Engineer: What is the target?

Analyst: It is a ricin B lectin domain-containing protein from the fungus Rhodocollybia butyracea, possibly just one domain of it.

Engineer: The target sequence is: MPGPESGVYIITSLCGQGGTVGVPNPTNPSRPPQSEPLVTVPHDFLQNKWHIFRSLQDGPYMITSVSSFYMLTGVQDDNSVIATNDRTESAEWEITGFDNQAPDLYVIHRSRGSQAWTVEAEQTPETQSPITVSTLQLDENLPPKPTQLFKFSRLD

The starting binder, a 63-residue miniprotein, is: MTEKELEKKTSKILKKYKNASPKDPELRKELEKLEKDLHEISPKGKVRVWKNKEGKLMVKFEL

Where does it sit?

Analyst: Its first helix lies against target S6, H51 and the stretch from F53 to L56. Its two strands cover target M62, Y70, L72, R87 and E92. All structures and outcomes here are computed, not measured, and changes in binding reflect how a structure prediction model rates each variant's interface. Each substitution is made on the template, the best design so far.

Engineer: What about S to K at position 11, in the binder's first helix?

Analyst: Binder S11 makes a backbone-to-backbone hydrogen bond with target S55 and rests against L56. The design ranks far lower, with no reliable placement on the target. Such a close backbone approach may leave little room for lysine.

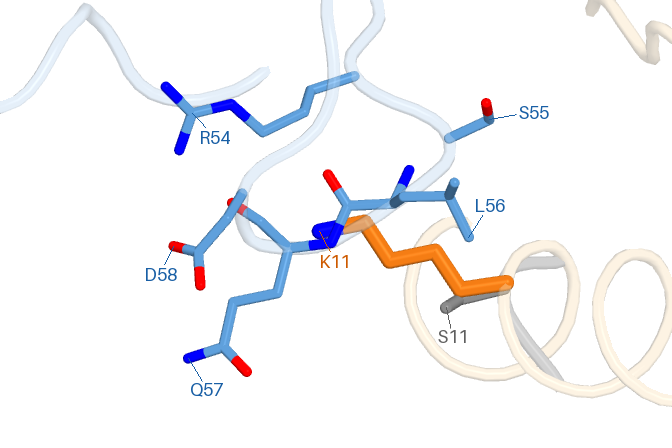
S to K at position 11, overlaid on the template's pose near target S55 and L56, with the old side chain gray, the new one orange and target residues blue. The close-ups each come from a single predicted structure, whose polar contacts are dashed; the description keeps to bonds found in a majority of the models.

Engineer: And S to D at position 11?

Analyst: It replaces the same serine beside target S55 and L56, and is predicted to bind far worse, again without a dependable pose. Since both charges fare badly, size or the cost of burying a charge may be responsible.

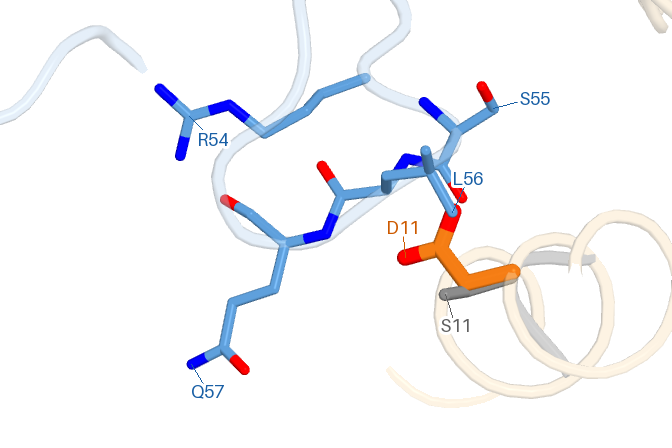
S to D at position 11, overlaid near target S55 and L56.

Engineer: What does E to D at position 7 do?

Analyst: Binder E7, on the same helix, hydrogen-bonds to target S6 and lies against R54. The calculation strongly disfavors the substitution and settles on no convincing complex. Aspartate keeps the charge but is one carbon shorter, so reach probably matters.

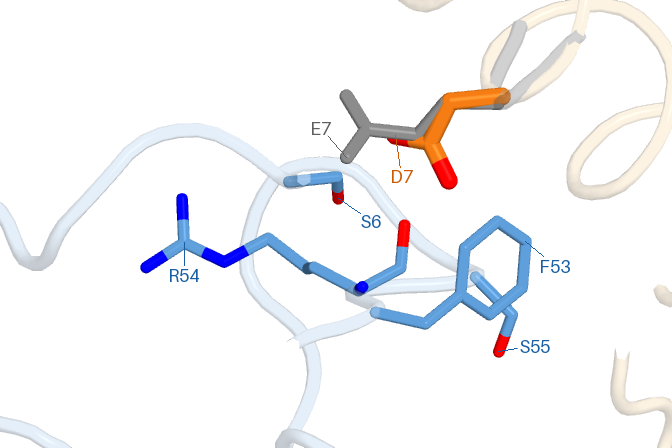
E to D at position 7, overlaid near target S6 and R54.

Engineer: How about E to W at position 3?

Analyst: Binder E3, early in that helix, touches target S6 and hydrogen-bonds to H51, close to the similarly charged D156. The design is predicted to bind better and becomes the template. Tryptophan spreads over target S6, G7, H51 and F53 and hydrogen-bonds to D156. It likely helps by covering more surface and replacing a repulsion with a hydrogen bond.

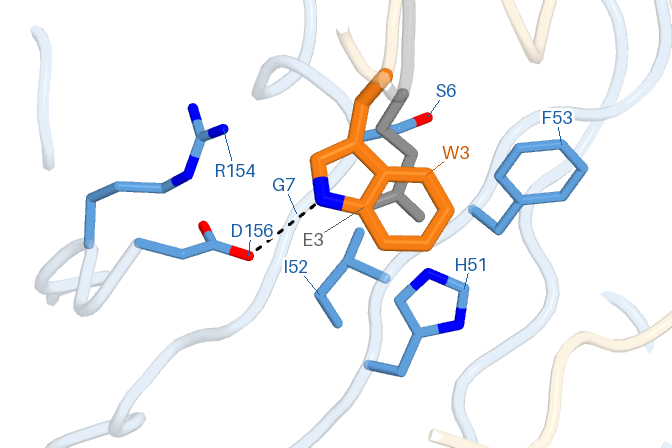
E to W at position 3, with target S6, G7, H51, F53 and D156.

Engineer: And R to Q at position 48?

Analyst: Binder R48, on the first strand, only grazes target R87. This design ranks higher and is carried forward. Glutamine hydrogen-bonds to R87, and binder K60 gains contact with target T64. A neutral hydrogen-bond acceptor plausibly suits an arginine neighbor better than another positive charge does.

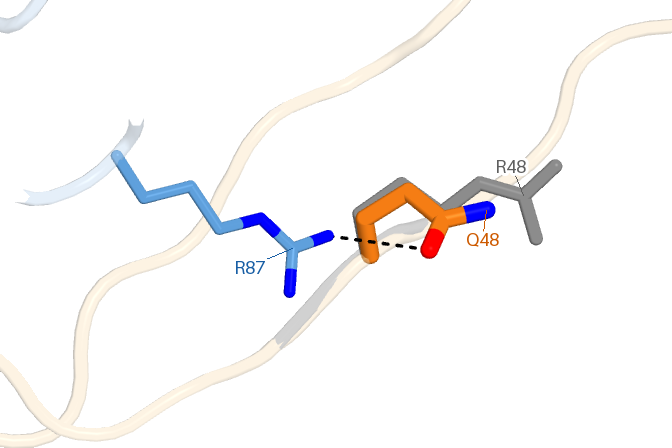
R to Q at position 48, with target R87.

Engineer: What happens with E to W at position 7?

Analyst: In this template, E7 hydrogen-bonds to target S6 and touches F53 and R54. The substitution is predicted to weaken binding greatly, and the binder's placement becomes uncertain. A bulky ring probably cannot stand in for the carboxylate.

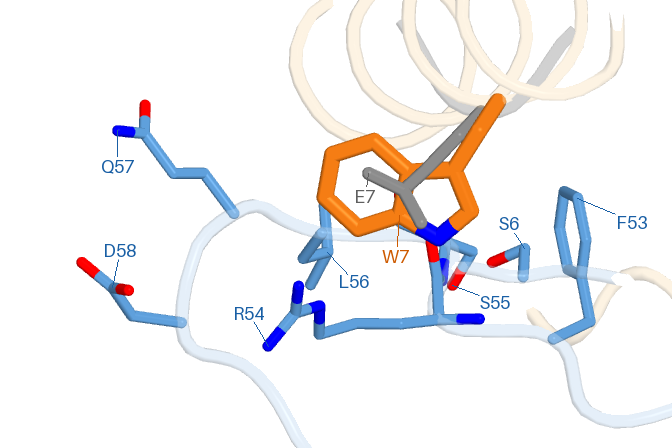
E to W at position 7, overlaid near target S6, F53 and R54.

Engineer: What about T to R at position 10?

Analyst: Binder T10 sits on the helix face against target F53 and S55. The design ranks far lower and has no trustworthy pose. Arginine may be too long and charged for a spot that holds a compact threonine.

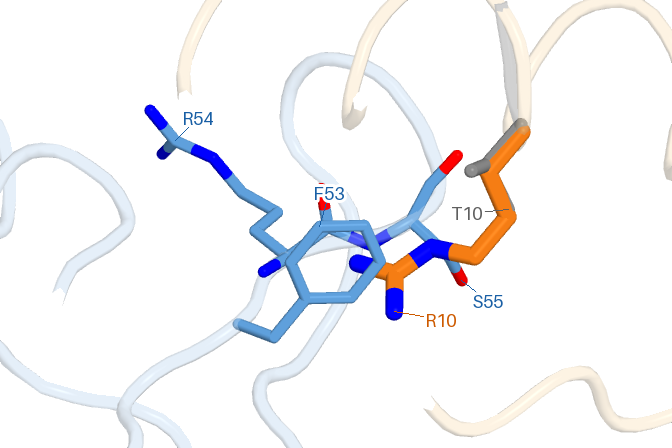
T to R at position 10, overlaid near target F53 and S55.

Engineer: And V to A at position 59?

Analyst: Binder V59, on the second strand, leans on target F53. Alanine is disfavored by the calculation. It loses F53 and only brushes M62, while binder K60 loses target T64. Trimming the valine likely leaves a gap in the hydrophobic packing.

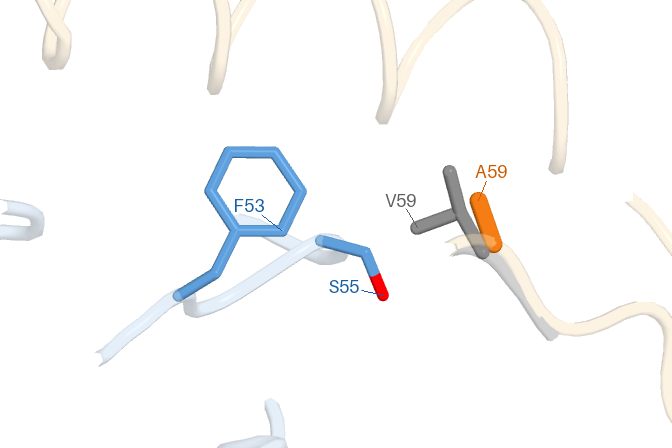
V to A at position 59, with target F53 and S55.

Engineer: How does E to K at position 62 fare?

Analyst: Binder E62, at the end of that strand, rests on target Y70. The design is predicted to bind worse. Lysine still touches Y70, so the contacts do not explain the drop.

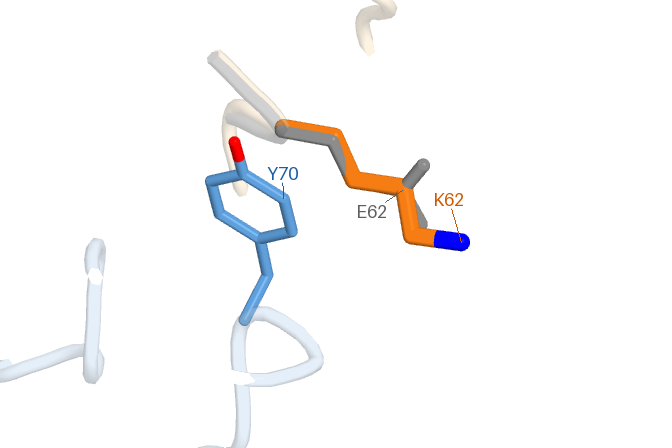
E to K at position 62, with target Y70.

Engineer: What about F to I at position 61?

Analyst: Binder F61, on the same strand, lies against target H51 and F53. The design ranks about level, and the template stays. Isoleucine keeps both partners, while binder L6 picks up target F53 and binder E7 settles against target S6. Hydrophobic bulk appears sufficient here without a ring.

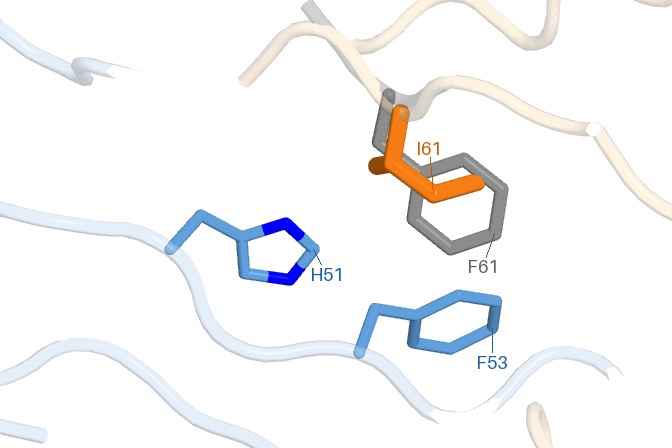
F to I at position 61, with target H51 and F53.

Engineer: And S to Q at position 11?

Analyst: This is the serine whose backbone pairs with target S55, beside L56. The substitution is predicted to weaken binding. Glutamine hydrogen-bonds to the backbone of target R54 and L56 and touches S55, L56 and Q57, but the backbone pairing is gone. Every larger residue tried here ranks lower, which suggests the close approach outweighs added contacts.

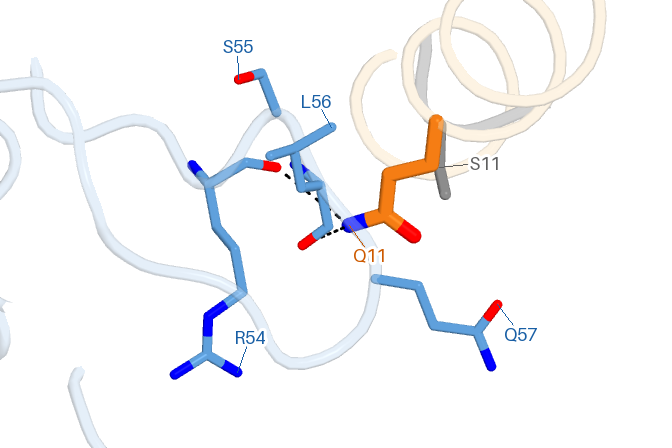
S to Q at position 11, with target R54, S55, L56 and Q57.

Engineer: What does W to K at position 3 do?

Analyst: Binder W3 covers target S6, G7, H51 and F53 and hydrogen-bonds to D156. The design ranks far lower, with no reliable docking. Lysine could complement D156, so the ring's broad packing probably matters more than charge.

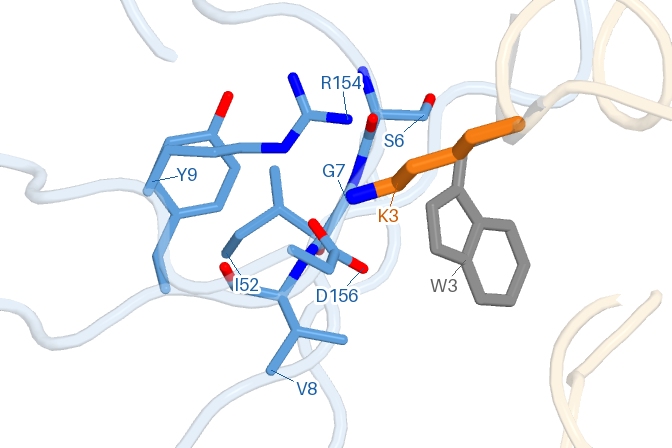
W to K at position 3, overlaid near target S6, G7 and D156.

Engineer: How about L to F at position 14?

Analyst: Binder L14, further along the helix, touches target L56. The design is predicted to bind far better and becomes the template. Phenylalanine rests on target S55 instead. Binder E7 gains packing and a backbone hydrogen bond at target S6, while binder L63 loses target H51. The ring may seat the whole helix better, though its own contact hardly explains so large a gain.

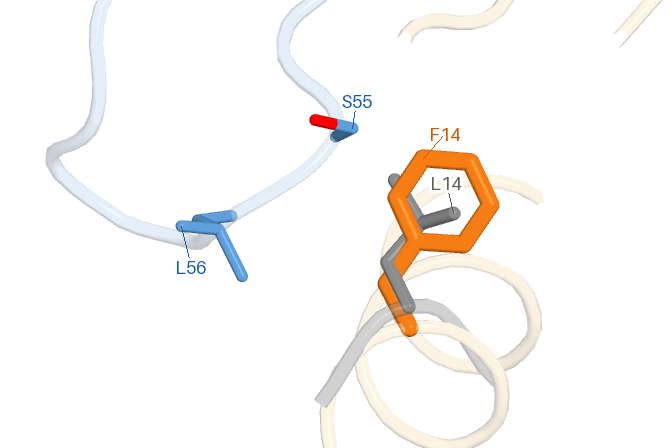
L to F at position 14, with target S55 and L56.

Engineer: And F to K at position 14?

Analyst: That replaces the ring lying on target S55. The calculation strongly disfavors it and gives no credible pose. Both leucine and phenylalanine support a complex, so this position seems to need a hydrophobic side chain.

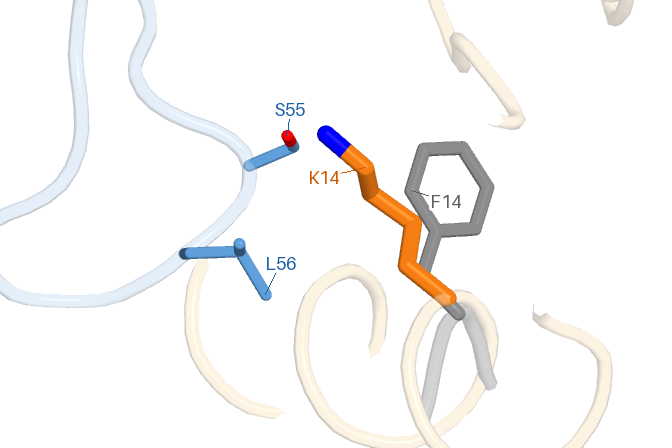
F to K at position 14, overlaid near target S55 and L56.

Engineer: What about L to V at position 63?

Analyst: Binder L63, the terminal residue, touches target Y70 and makes a backbone hydrogen bond to it. Predicted binding is essentially unchanged, so leucine stays. Valine trades Y70 for target H51 and V66, apparently an even exchange.

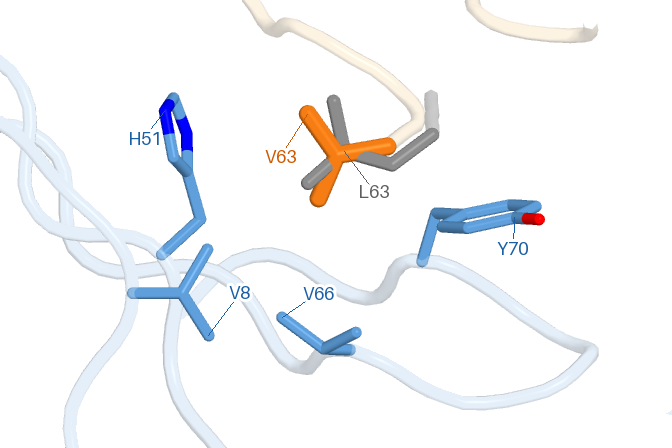
L to V at position 63, with target H51, V66 and Y70.

Engineer: And E to H at position 7?

Analyst: E7 now hydrogen-bonds to the side chain and backbone of target S6, lies against S6, F53 and R54, and forms a salt bridge with R54. The design is predicted to bind far worse, with no dependable placement. Histidine can hydrogen-bond, but likely cannot reproduce glutamate's combination of reach and negative charge.

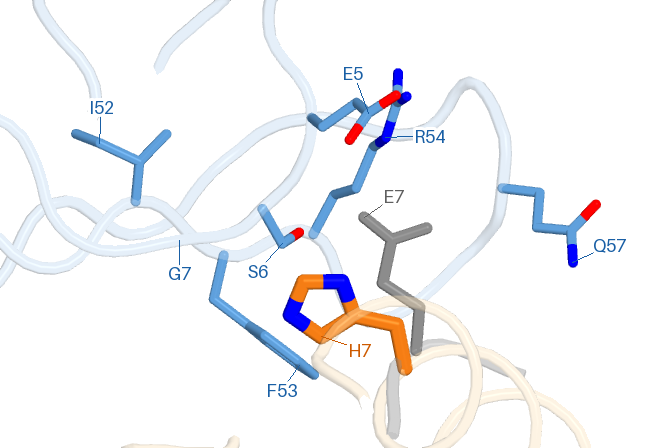
E to H at position 7, overlaid near target S6, F53 and R54.

Engineer: What about E to W at position 7 on this template?

Analyst: It removes the same bonds to target S6 and R54. The design ranks far lower, again without a convincing complex. Binder F14 evidently does not make up for losing the glutamate.

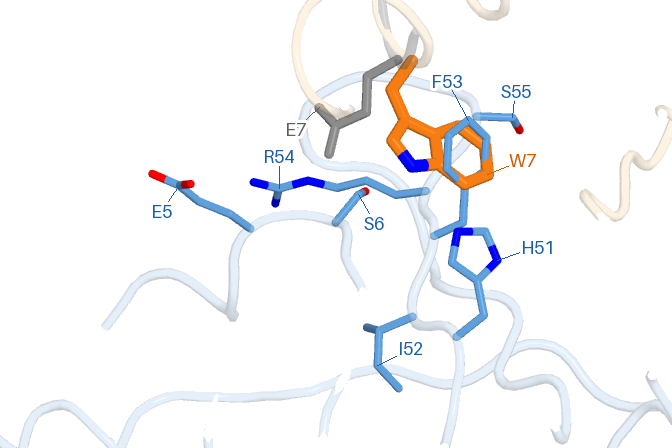
E to W at position 7, overlaid near target S6, F53 and R54.

Engineer: And L to R at position 63?

Analyst: The leucine rests on target Y70 and bonds to it through the backbone. The substitution is predicted to weaken binding sharply. Arginine keeps both interactions and adds target V8, but binder E7 loses its bond to the backbone of target S6. A long, charged residue on this largely nonpolar patch may shift the binder.

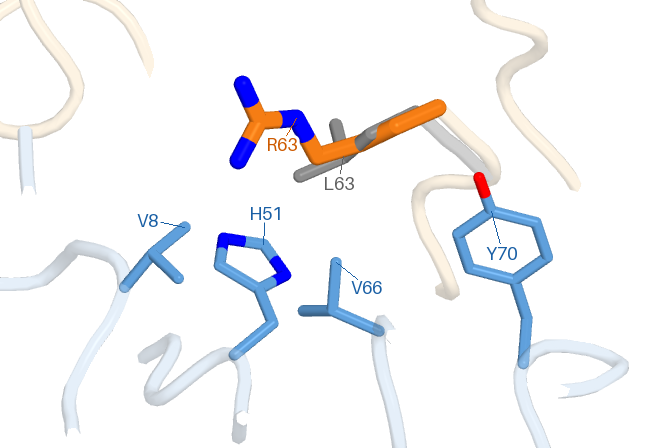
L to R at position 63, with target V8, H51, V66 and Y70.

Engineer: Which design is best overall?

Analyst: The one combining E to W at position 3, L to F at position 14 and R to Q at position 48. It ranks far above the start, with a confidently modelled interface.

Its sequence is: MTWKELEKKTSKIFKKYKNASPKDPELRKELEKLEKDLHEISPKGKVQVWKNKEGKLMVKFEL

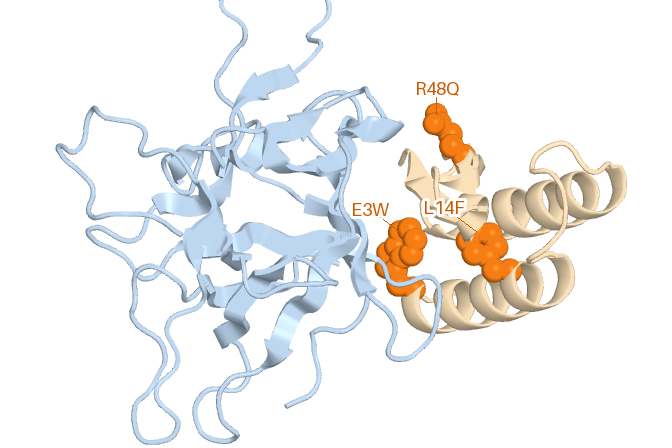
The final complex, with the target pale blue, the binder pale orange and the substituted side chains as orange spheres.

Engineer: So what does this target want from a binder?

Analyst: On the binder's helix, the predictions favor tryptophan at 3 over target H51 and F53, and glutamate at 7 bridging target S6 and R54. They favor compact residues at 10 and 11, letting the backbone meet target S55, and phenylalanine at 14.

On the strands, they favor neutral glutamine at 48 facing target R87, valine at 59 and a sizeable hydrophobic residue at 61 against target F53, and glutamate over lysine at 62. Leucine or valine suits 63. Binder W50, K56, M58 and K60 also carry the interface, across target M62, Y70, L72 and E92, but their preferences are untested.

The predictions argue against shortening E7 or replacing it with a ring, enlarging S11, shrinking V59, and placing long positive side chains at 3, 10, 14 or 63.